A tryptophan on a helix, with glutamates and alanines around it, marked the site addressed here on a PIN domain-containing protein. The binder was a nanobody (VHH). Nothing was tested at the bench: all structures and all changes in binding were computed.

Target sequence: MSGALVLDSEGLAKAVQRDREVHEWLVAAREADLPVVTSAAVLVEVMHPRINDAALRWTLSRLRVEPVTQALAQSAAALLRAAGLHGHKYAIDAMLCATALQQPGRVTVLTPDVEDVGLLTAGHTRVVAAKV

Starting nanobody: QWQLVESGGGLVQAGGSLRLSCTASGFPAEVYQEGWYRQTAGNEREWVAFIYPFGPIKYADSVKGRFTISRDNAKNTVYLQMNSLKPEDTAVYYCATRRLTSPEKASWGQGTPVTVSS

Computed backbone of the complex, before any changes:
């Protein structure tokens, strides 16, 4: 089975906090042998001074953190233009959606902003958002 | 707490078809194991079909090729399409939902009776 579970900033933060519903998603991905992925850009929003460093390191060891290359950033910018979204406000979401589109197969993005992910990935029916 | 509502049961002649529906309220079903069980009088409840998060599906041998489970996440509904029905398919059909982290704590619907006449 190909595919991936992709965590946006809220998904990753909840994974670090051991949120019950995000934990269910992580168990489901493990049972399905799917990689859990996030963008390095997401770390900017998640790594605040009061975060539990040990929990964060443990969580990151269980997933793949994809780099933001120039090519990925250019892809993210194209997604923003196509969706008519403001780059300043949606930059991290766009980089995450570009990362999701690099994953093979059916991709599930965990996000509180299902509509925004839907706009950014419009036309790519293999990418779906699930609200967290 | 979830509520599971089954529908679509009834009386049908052998060889006919029915579609059962199970709608979960208040919670996305897509992250849980969903399934159908059935029970005949005097017997233990037996599993029929399961659908797992991310899509793996399992069927009991007795229904393979005749029954199809599917999920519509937008409607938070799981379906059991039952084709080529036989009198031995007569039972009360239950949907069940369980967390993968607590599989022993299933939530059950109240059941929908299916009768297949010869």
């Amino acid at each position: 089975m190909s595919g991936a579970l992709v965590l946006d900033s809220e998904g990753l933060a909840k994974a670090v906090q051991r949120d019950r519903e995000v934990h269910e998603w992580l168990v489901a991905a493990r049972e399905a042998d799917l990689p859990v992925v996030t963008s390095a850009a997401v770390l900017v929003e998640v790594m605040h001074p009061r975060i539990n460093d040990a929990a964060l390191r443990w969580t990151l060891s269980r997933l793949r953190v994809e780099p933001v290359t120039q090519a990925l950033a250019q892809s993210a910018a194209a997604l923003l233009r196509a969706a008519g979204l403001h780059g300043h406000k949606y930059a991290i979401d766009a980089m995450l959606c570009a990362t999701a589109l690099q994953q093979p197969g059916r991709v599930t993005v965990l996000t509180p902003d299902v509509e925004d992910v839907g706009l950014l990935t419009a036309g790519h029916t293999r990418v779906v958002a699930a609200k967290v | 707490q979830w509520q599971l509502v089954e529908s679509g049961g009834g009386l049908v002649q052998a060889g006919g078809s029915l579609r059962l529906s199970c709608t979960a309220s208040g919670f996305p079903a897509e992250v849980y194991q969903e399934g159908w069980y059935r029970q005949t009088a005097g017997n233990e409840r037996e599993w029929v079909a399961f659908i797992y998060p991310f899509g793996p599906i399992k069927y009991a041998d007795s229904v393979k090729g005749r029954f199809t489970i599917s999920r519509d996440n937008a409607k938070n509904t799981v379906y059991l399409q039952m084709n080529s029905l036989k009198p031995e398919d007569t039972a009360v059909y239950y949907c069940a939902t369980r967390r993968l982290t607590s599989p022993e704590k299933a939530s059950w619907g109240q059941g929908t009776p299916v009768t297949v006449s010869s």

Numbering ran sequentially along each chain rather than by an antibody scheme. At the start, the nanobody's three binding loops (CDR1 to CDR3) lay against the helix bearing that tryptophan, target W25. Each mutant was made from, and compared with, the best nanobody so far, called the incumbent.

R99S was predicted to bind worse. In CDR3, R99 had formed salt bridges with target E21 and E24, despite the nearby positive charge of target R20. The serine mutant could not be placed reliably, plausibly because a short, neutral side chain could not pair with those acids.

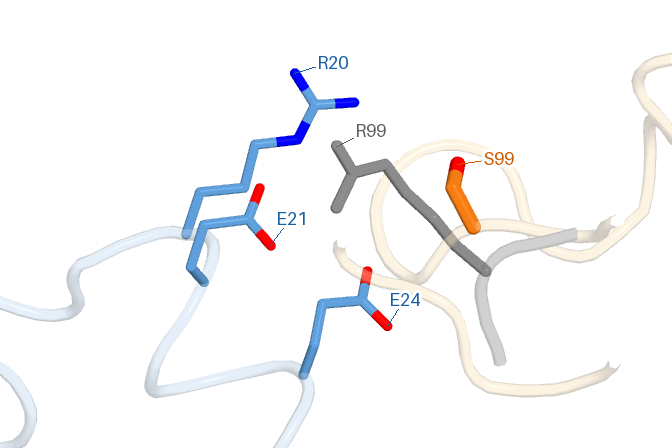
R99S laid onto the earlier pose, with the old side chain gray, the new one orange and target R20, E21 and E24 blue. Dashes in these pictures mark polar contacts in a single prediction; the discussion ignores those that don't recur across predictions.

Y32E weakened predicted binding. The CDR1 tyrosine had hydrogen-bonded to target E21 and rested against target E24. No dependable pose emerged for the mutant, whose new carboxylate may have been repelled by those glutamates.

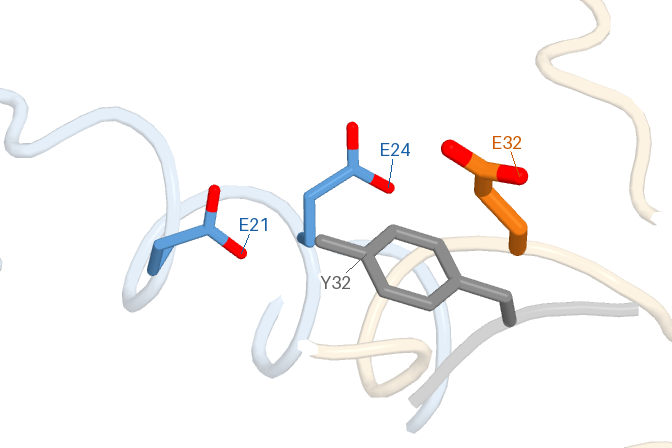
Y32E laid onto the earlier pose, beside target E21 and E24.

With F54M, predicted binding was about the same, and the incumbent was retained. F54, in CDR2, had occupied a nonpolar patch formed by target W25, A28, A29, A32 and L34. Methionine reached target L5 but gave up target A28 and A32, and binder R99 lost its salt bridge to target E24. A flexible hydrophobic chain apparently could stand in for the ring.

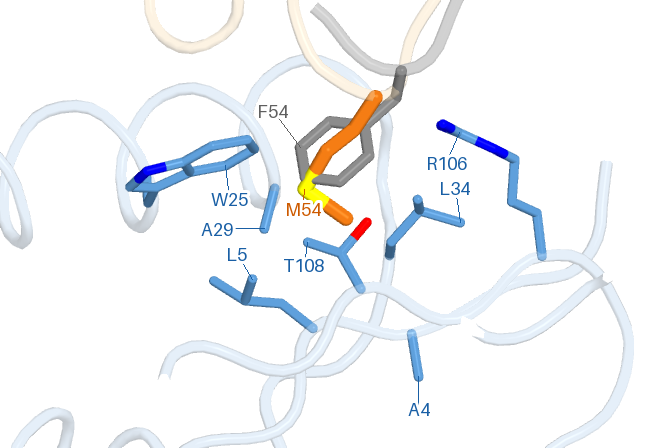
F54M among target L5, W25, A29 and L34.

The L100V mutant was predicted to bind worse. L100, in CDR3, had touched target A28 and made a backbone hydrogen bond to target E24, whereas the mutant had no well-defined placement. Valine, shorter and branched next to the backbone, may have lacked the reach or disturbed the loop.

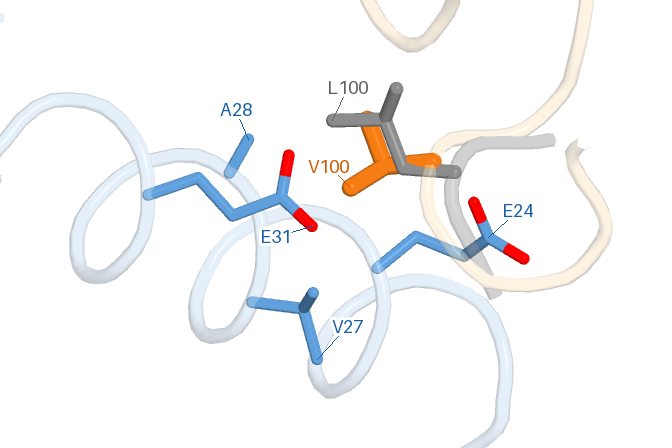
L100V with target E24, V27, A28 and E31.

P56K was predicted to bind better and was carried forward. Neither proline nor lysine at this CDR2 position made a persistent target contact at this stage, and binder F54 lost touch with target A32. The contacts did not explain the gain.

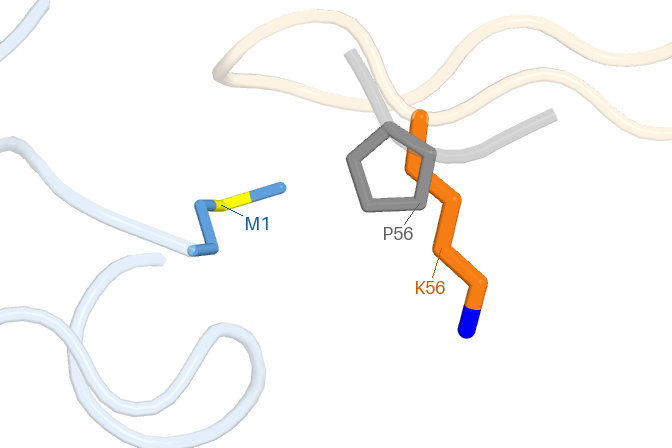
P56K with target M1.

L100F strengthened predicted binding and joined the incumbent. Leucine's backbone hydrogen bond to target E24 and contact with target A28 gave way to a ring lying against target E24 and W25, and the nanobody shifted. In CDR1, E30 left target W25 for a salt bridge with target R106, V31 reached target V128 and A130, and both V31 and Y32 parted from target E24. The benefit may have come from aromatic packing on the tryptophan, from the new CDR1 contacts, or both.

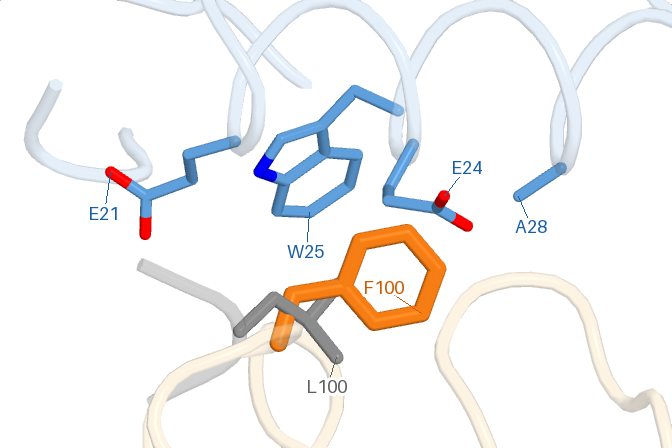
L100F with target E21, E24, W25 and A28, the old binder laid onto the new pose.

For E30H, predicted binding was weaker. The glutamate had paired with target R106 and touched target V128; histidine lay against target W25 instead. The pose moved again, with binder V31 leaving target V128 and A130, and binder V31, Y32 and R99 settling against target E24. This partial return to the starting contacts suggested that the salt bridge helped hold the newer pose.

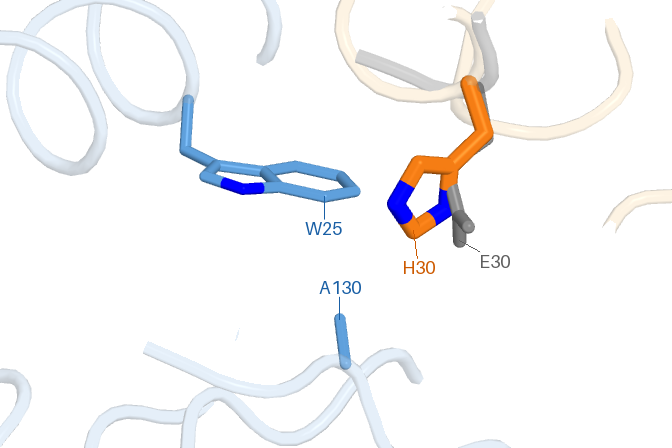
E30H with target W25 and A130, the old binder laid onto the new pose.

F100Y was predicted to bind worse. Both rings lay against target E24 and W25, so the contacts offered no clear cause. The added hydroxyl may have been costly to withdraw from water without a hydrogen-bond partner.

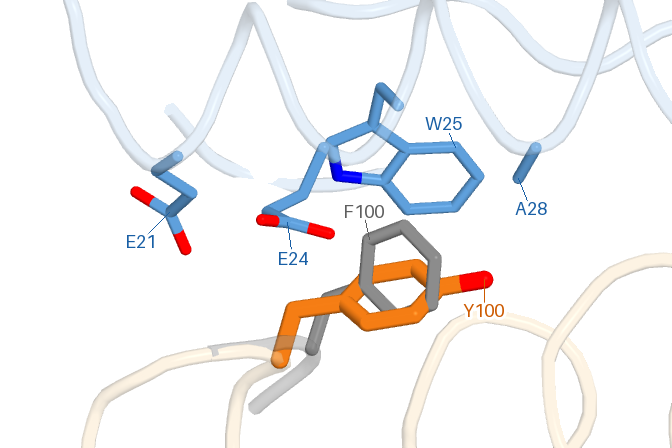
F100Y beside target E21, E24, W25 and A28.

F54Y made predicted binding far weaker. In the incumbent, F54 now nestled among target L5, W25, A28, A29, A32, L34 and T108. The mutant could not be positioned with confidence, suggesting that this largely nonpolar pocket had neither room nor a partner for a hydroxyl.

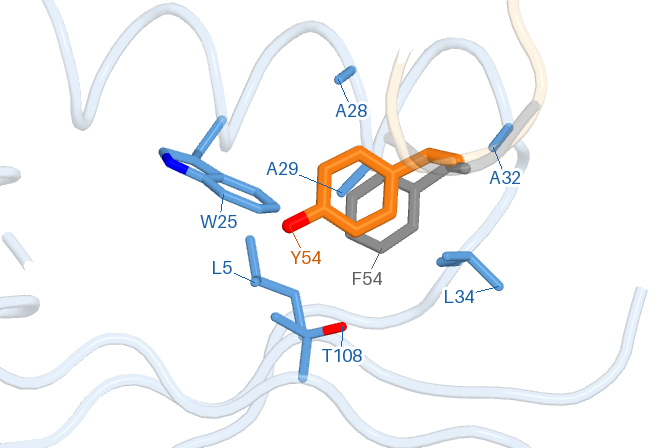
F54Y laid onto the earlier pose, among target L5, W25, A28, A29, A32, L34 and T108.

The V31W mutant was predicted to bind much worse. The small CDR1 valine had fitted against target W25 on the helix and target V128 and A130 on a strand. Tryptophan yielded no reliable complex and was probably too bulky for that space.

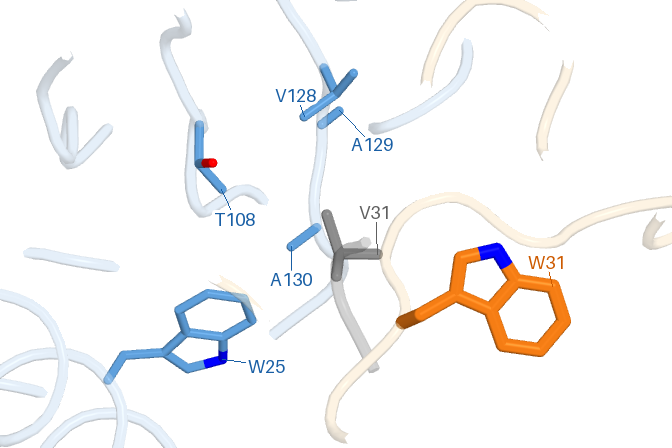
V31W with target W25, T108, V128, A129 and A130.

Predicted binding was also far weaker with F54W. Phenylalanine had filled the pocket beside target W25 and L34, but no convincing pose was found with the larger, rigid indole. Since methionine had been tolerated, albeit in the earlier pose, fit seemed to matter more here than aromatic character.

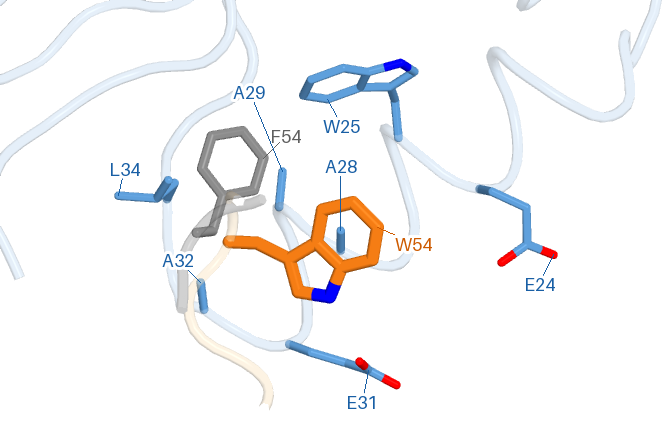
F54W laid onto the earlier pose, near target W25, A28, A29, A32 and L34.

T101G gave stronger predicted binding and was kept. Threonine at this CDR3 position had leaned on target E24, whereas glycine made a backbone hydrogen bond to it. Removing the side chain probably let the main chain approach or turn toward the helix.

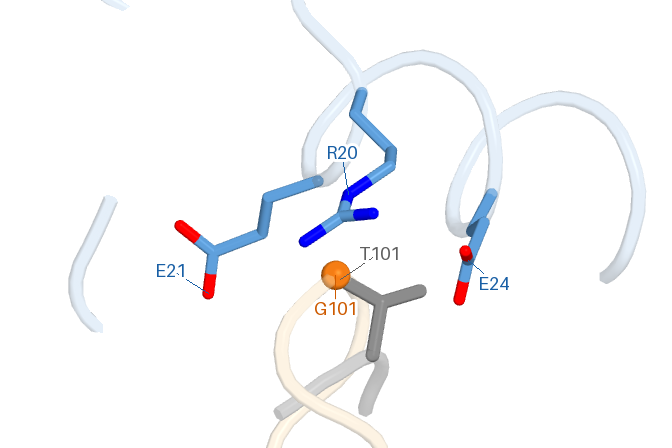
T101G beside target R20, E21 and E24.

P53L was predicted to bind far worse. The CDR2 proline had rested on target W25, and the mutant's placement was uncertain. Leucine may have crowded the tryptophan, or loosened a turn that presented the neighboring binder F54 to its pocket.

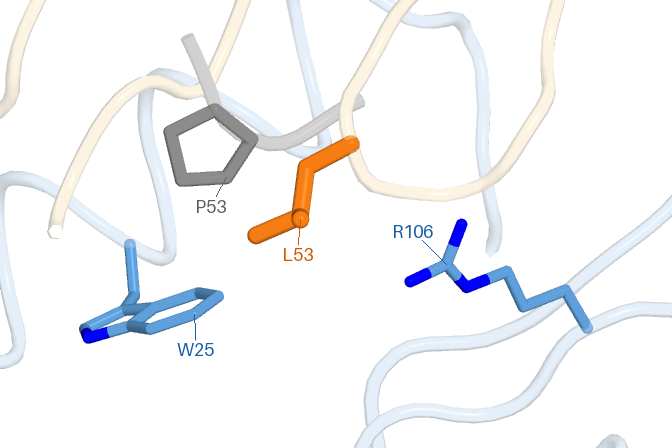
P53L with target W25 and R106.

The double mutant E30D+V31L had weaker predicted binding. D30 kept the salt bridge to target R106, and L31 still touched target W25 and A130, but both positions lost target V128, as did binder P28. Binder F54 also lost target A32, while binder K56 gained contact with target E31. Poorer packing on the strand was a plausible cause, though the effects of the two mutations could not be separated.

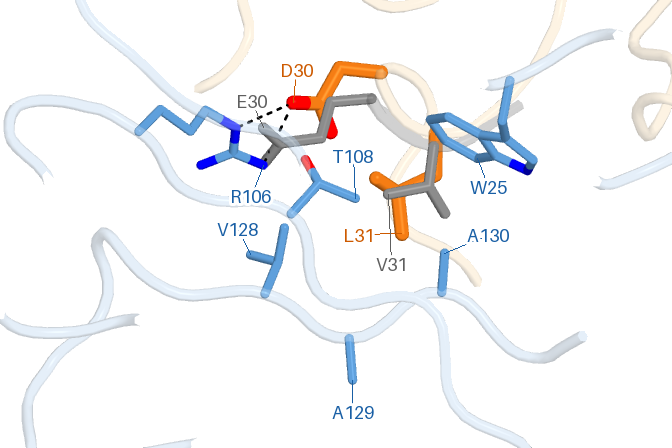
E30D+V31L with target W25, R106, V128 and A130.

With G101L, predicted binding became much weaker. Leucine pressed against target E24, replacing glycine's backbone hydrogen bond. Both threonine and leucine had thus fared worse than glycine, consistent with a side chain here keeping the backbone from its partner.

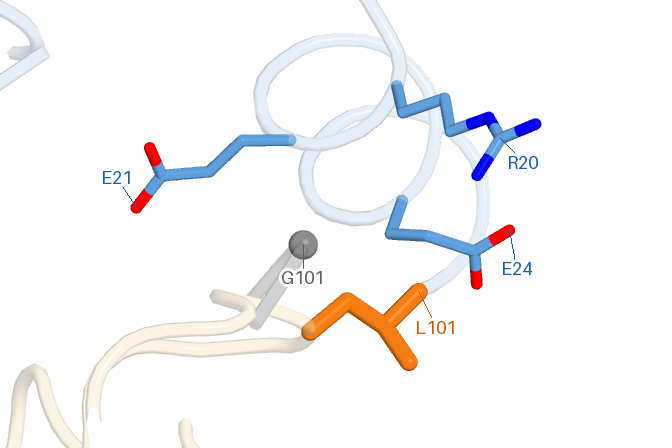
G101L beside target R20, E21 and E24.

E34T+K105I was predicted to bind better and became the incumbent. Neither position, in CDR1 and CDR3 respectively, held a consistent target contact before or after, so the interface did not account for the result. Replacing these charged residues with β-branched ones may have altered how the loops were supported, but neither mutation could be credited alone.

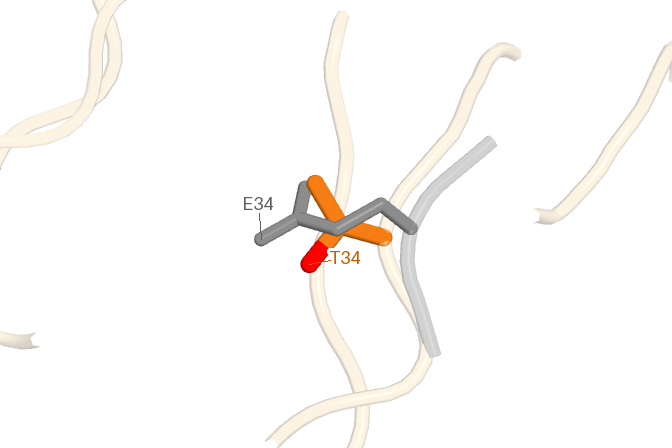
E34T, with no target residue close enough to be drawn.

R99H led to weaker predicted binding. By now the arginine formed a salt bridge with target E21 and a hydrogen bond to the backbone of target K131. Histidine made no lasting contact, presumably because it was shorter and mostly uncharged, shortcomings it shared with serine.

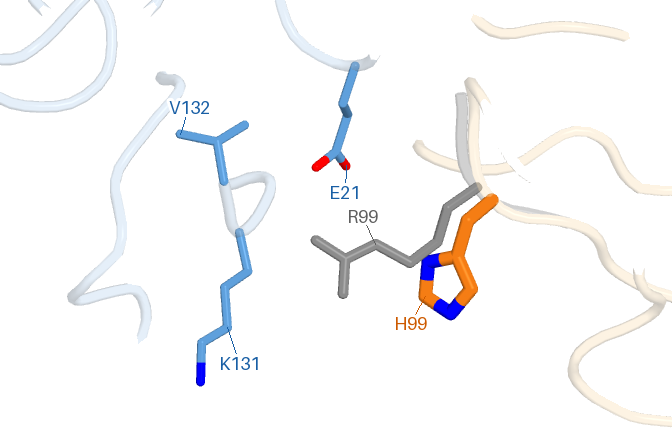
R99H with target E21, K131 and V132.

The F54R mutant was predicted to bind far worse. In place of phenylalanine's close fit among target L5, W25, L34 and their neighbors, there was no trustworthy pose. The likely obstacle was the cost of burying a charge in a hydrophobic pocket.

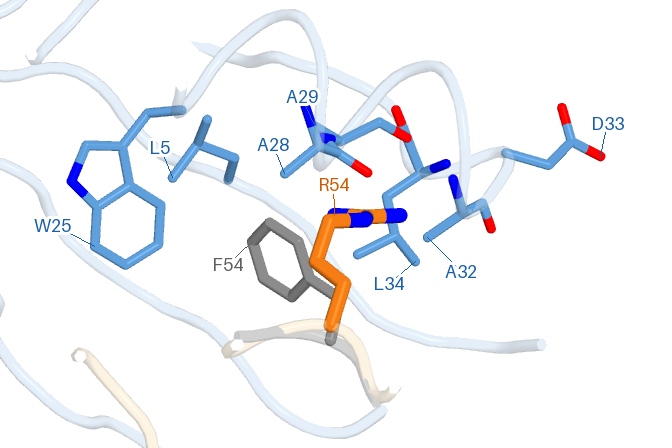
F54R laid onto the earlier pose, among target L5, W25, A28, A29, A32 and L34.

The best design overall carried E34T+P56K+L100F+T101G+K105I. It was predicted to bind far better than the starting nanobody, and its interface was modelled with confidence.

Final nanobody: QWQLVESGGGLVQAGGSLRLSCTASGFPAEVYQTGWYRQTAGNEREWVAFIYPFGKIKYADSVKGRFTISRDNAKNTVYLQMNSLKPEDTAVYYCATRRFGSPEIASWGQGTPVTVSS

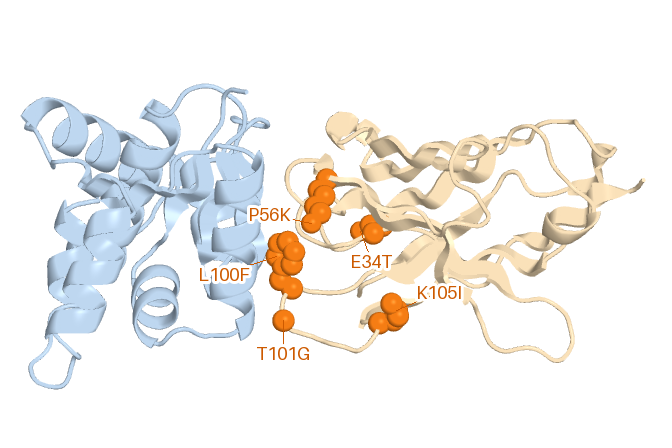
The whole final complex, with the target pale blue, the binder pale orange and the side chains that differ from the start as orange spheres.

Taken together, the predictions favored a binder that surrounded target W25 with closely fitting nonpolar side chains: a small valine at position 31, proline at 53, and phenylalanine at 54 and 100. Methionine was an acceptable alternative at 54 in the starting design. Around this core they favored complementary charges, with binder E30 facing target R106 and the long binder R99 reaching target E21. Binder K56 also paired with target E31 in the final model, although that bridge was absent when the lysine was introduced. At 101 they favored glycine, whose backbone ultimately hydrogen-bonded to target R20 and E24, while binder P28, E30 and V31 covered target V128 on the strand.

The changes to avoid, on these predictions, were a hydroxyl on either phenylalanine, a larger ring or a positive charge at 54, tryptophan at 31, leucine at 53 or 101, and valine at 100. The same held for placing an acid at 32, near the target's glutamates, and for giving up the charge at 30 or 99.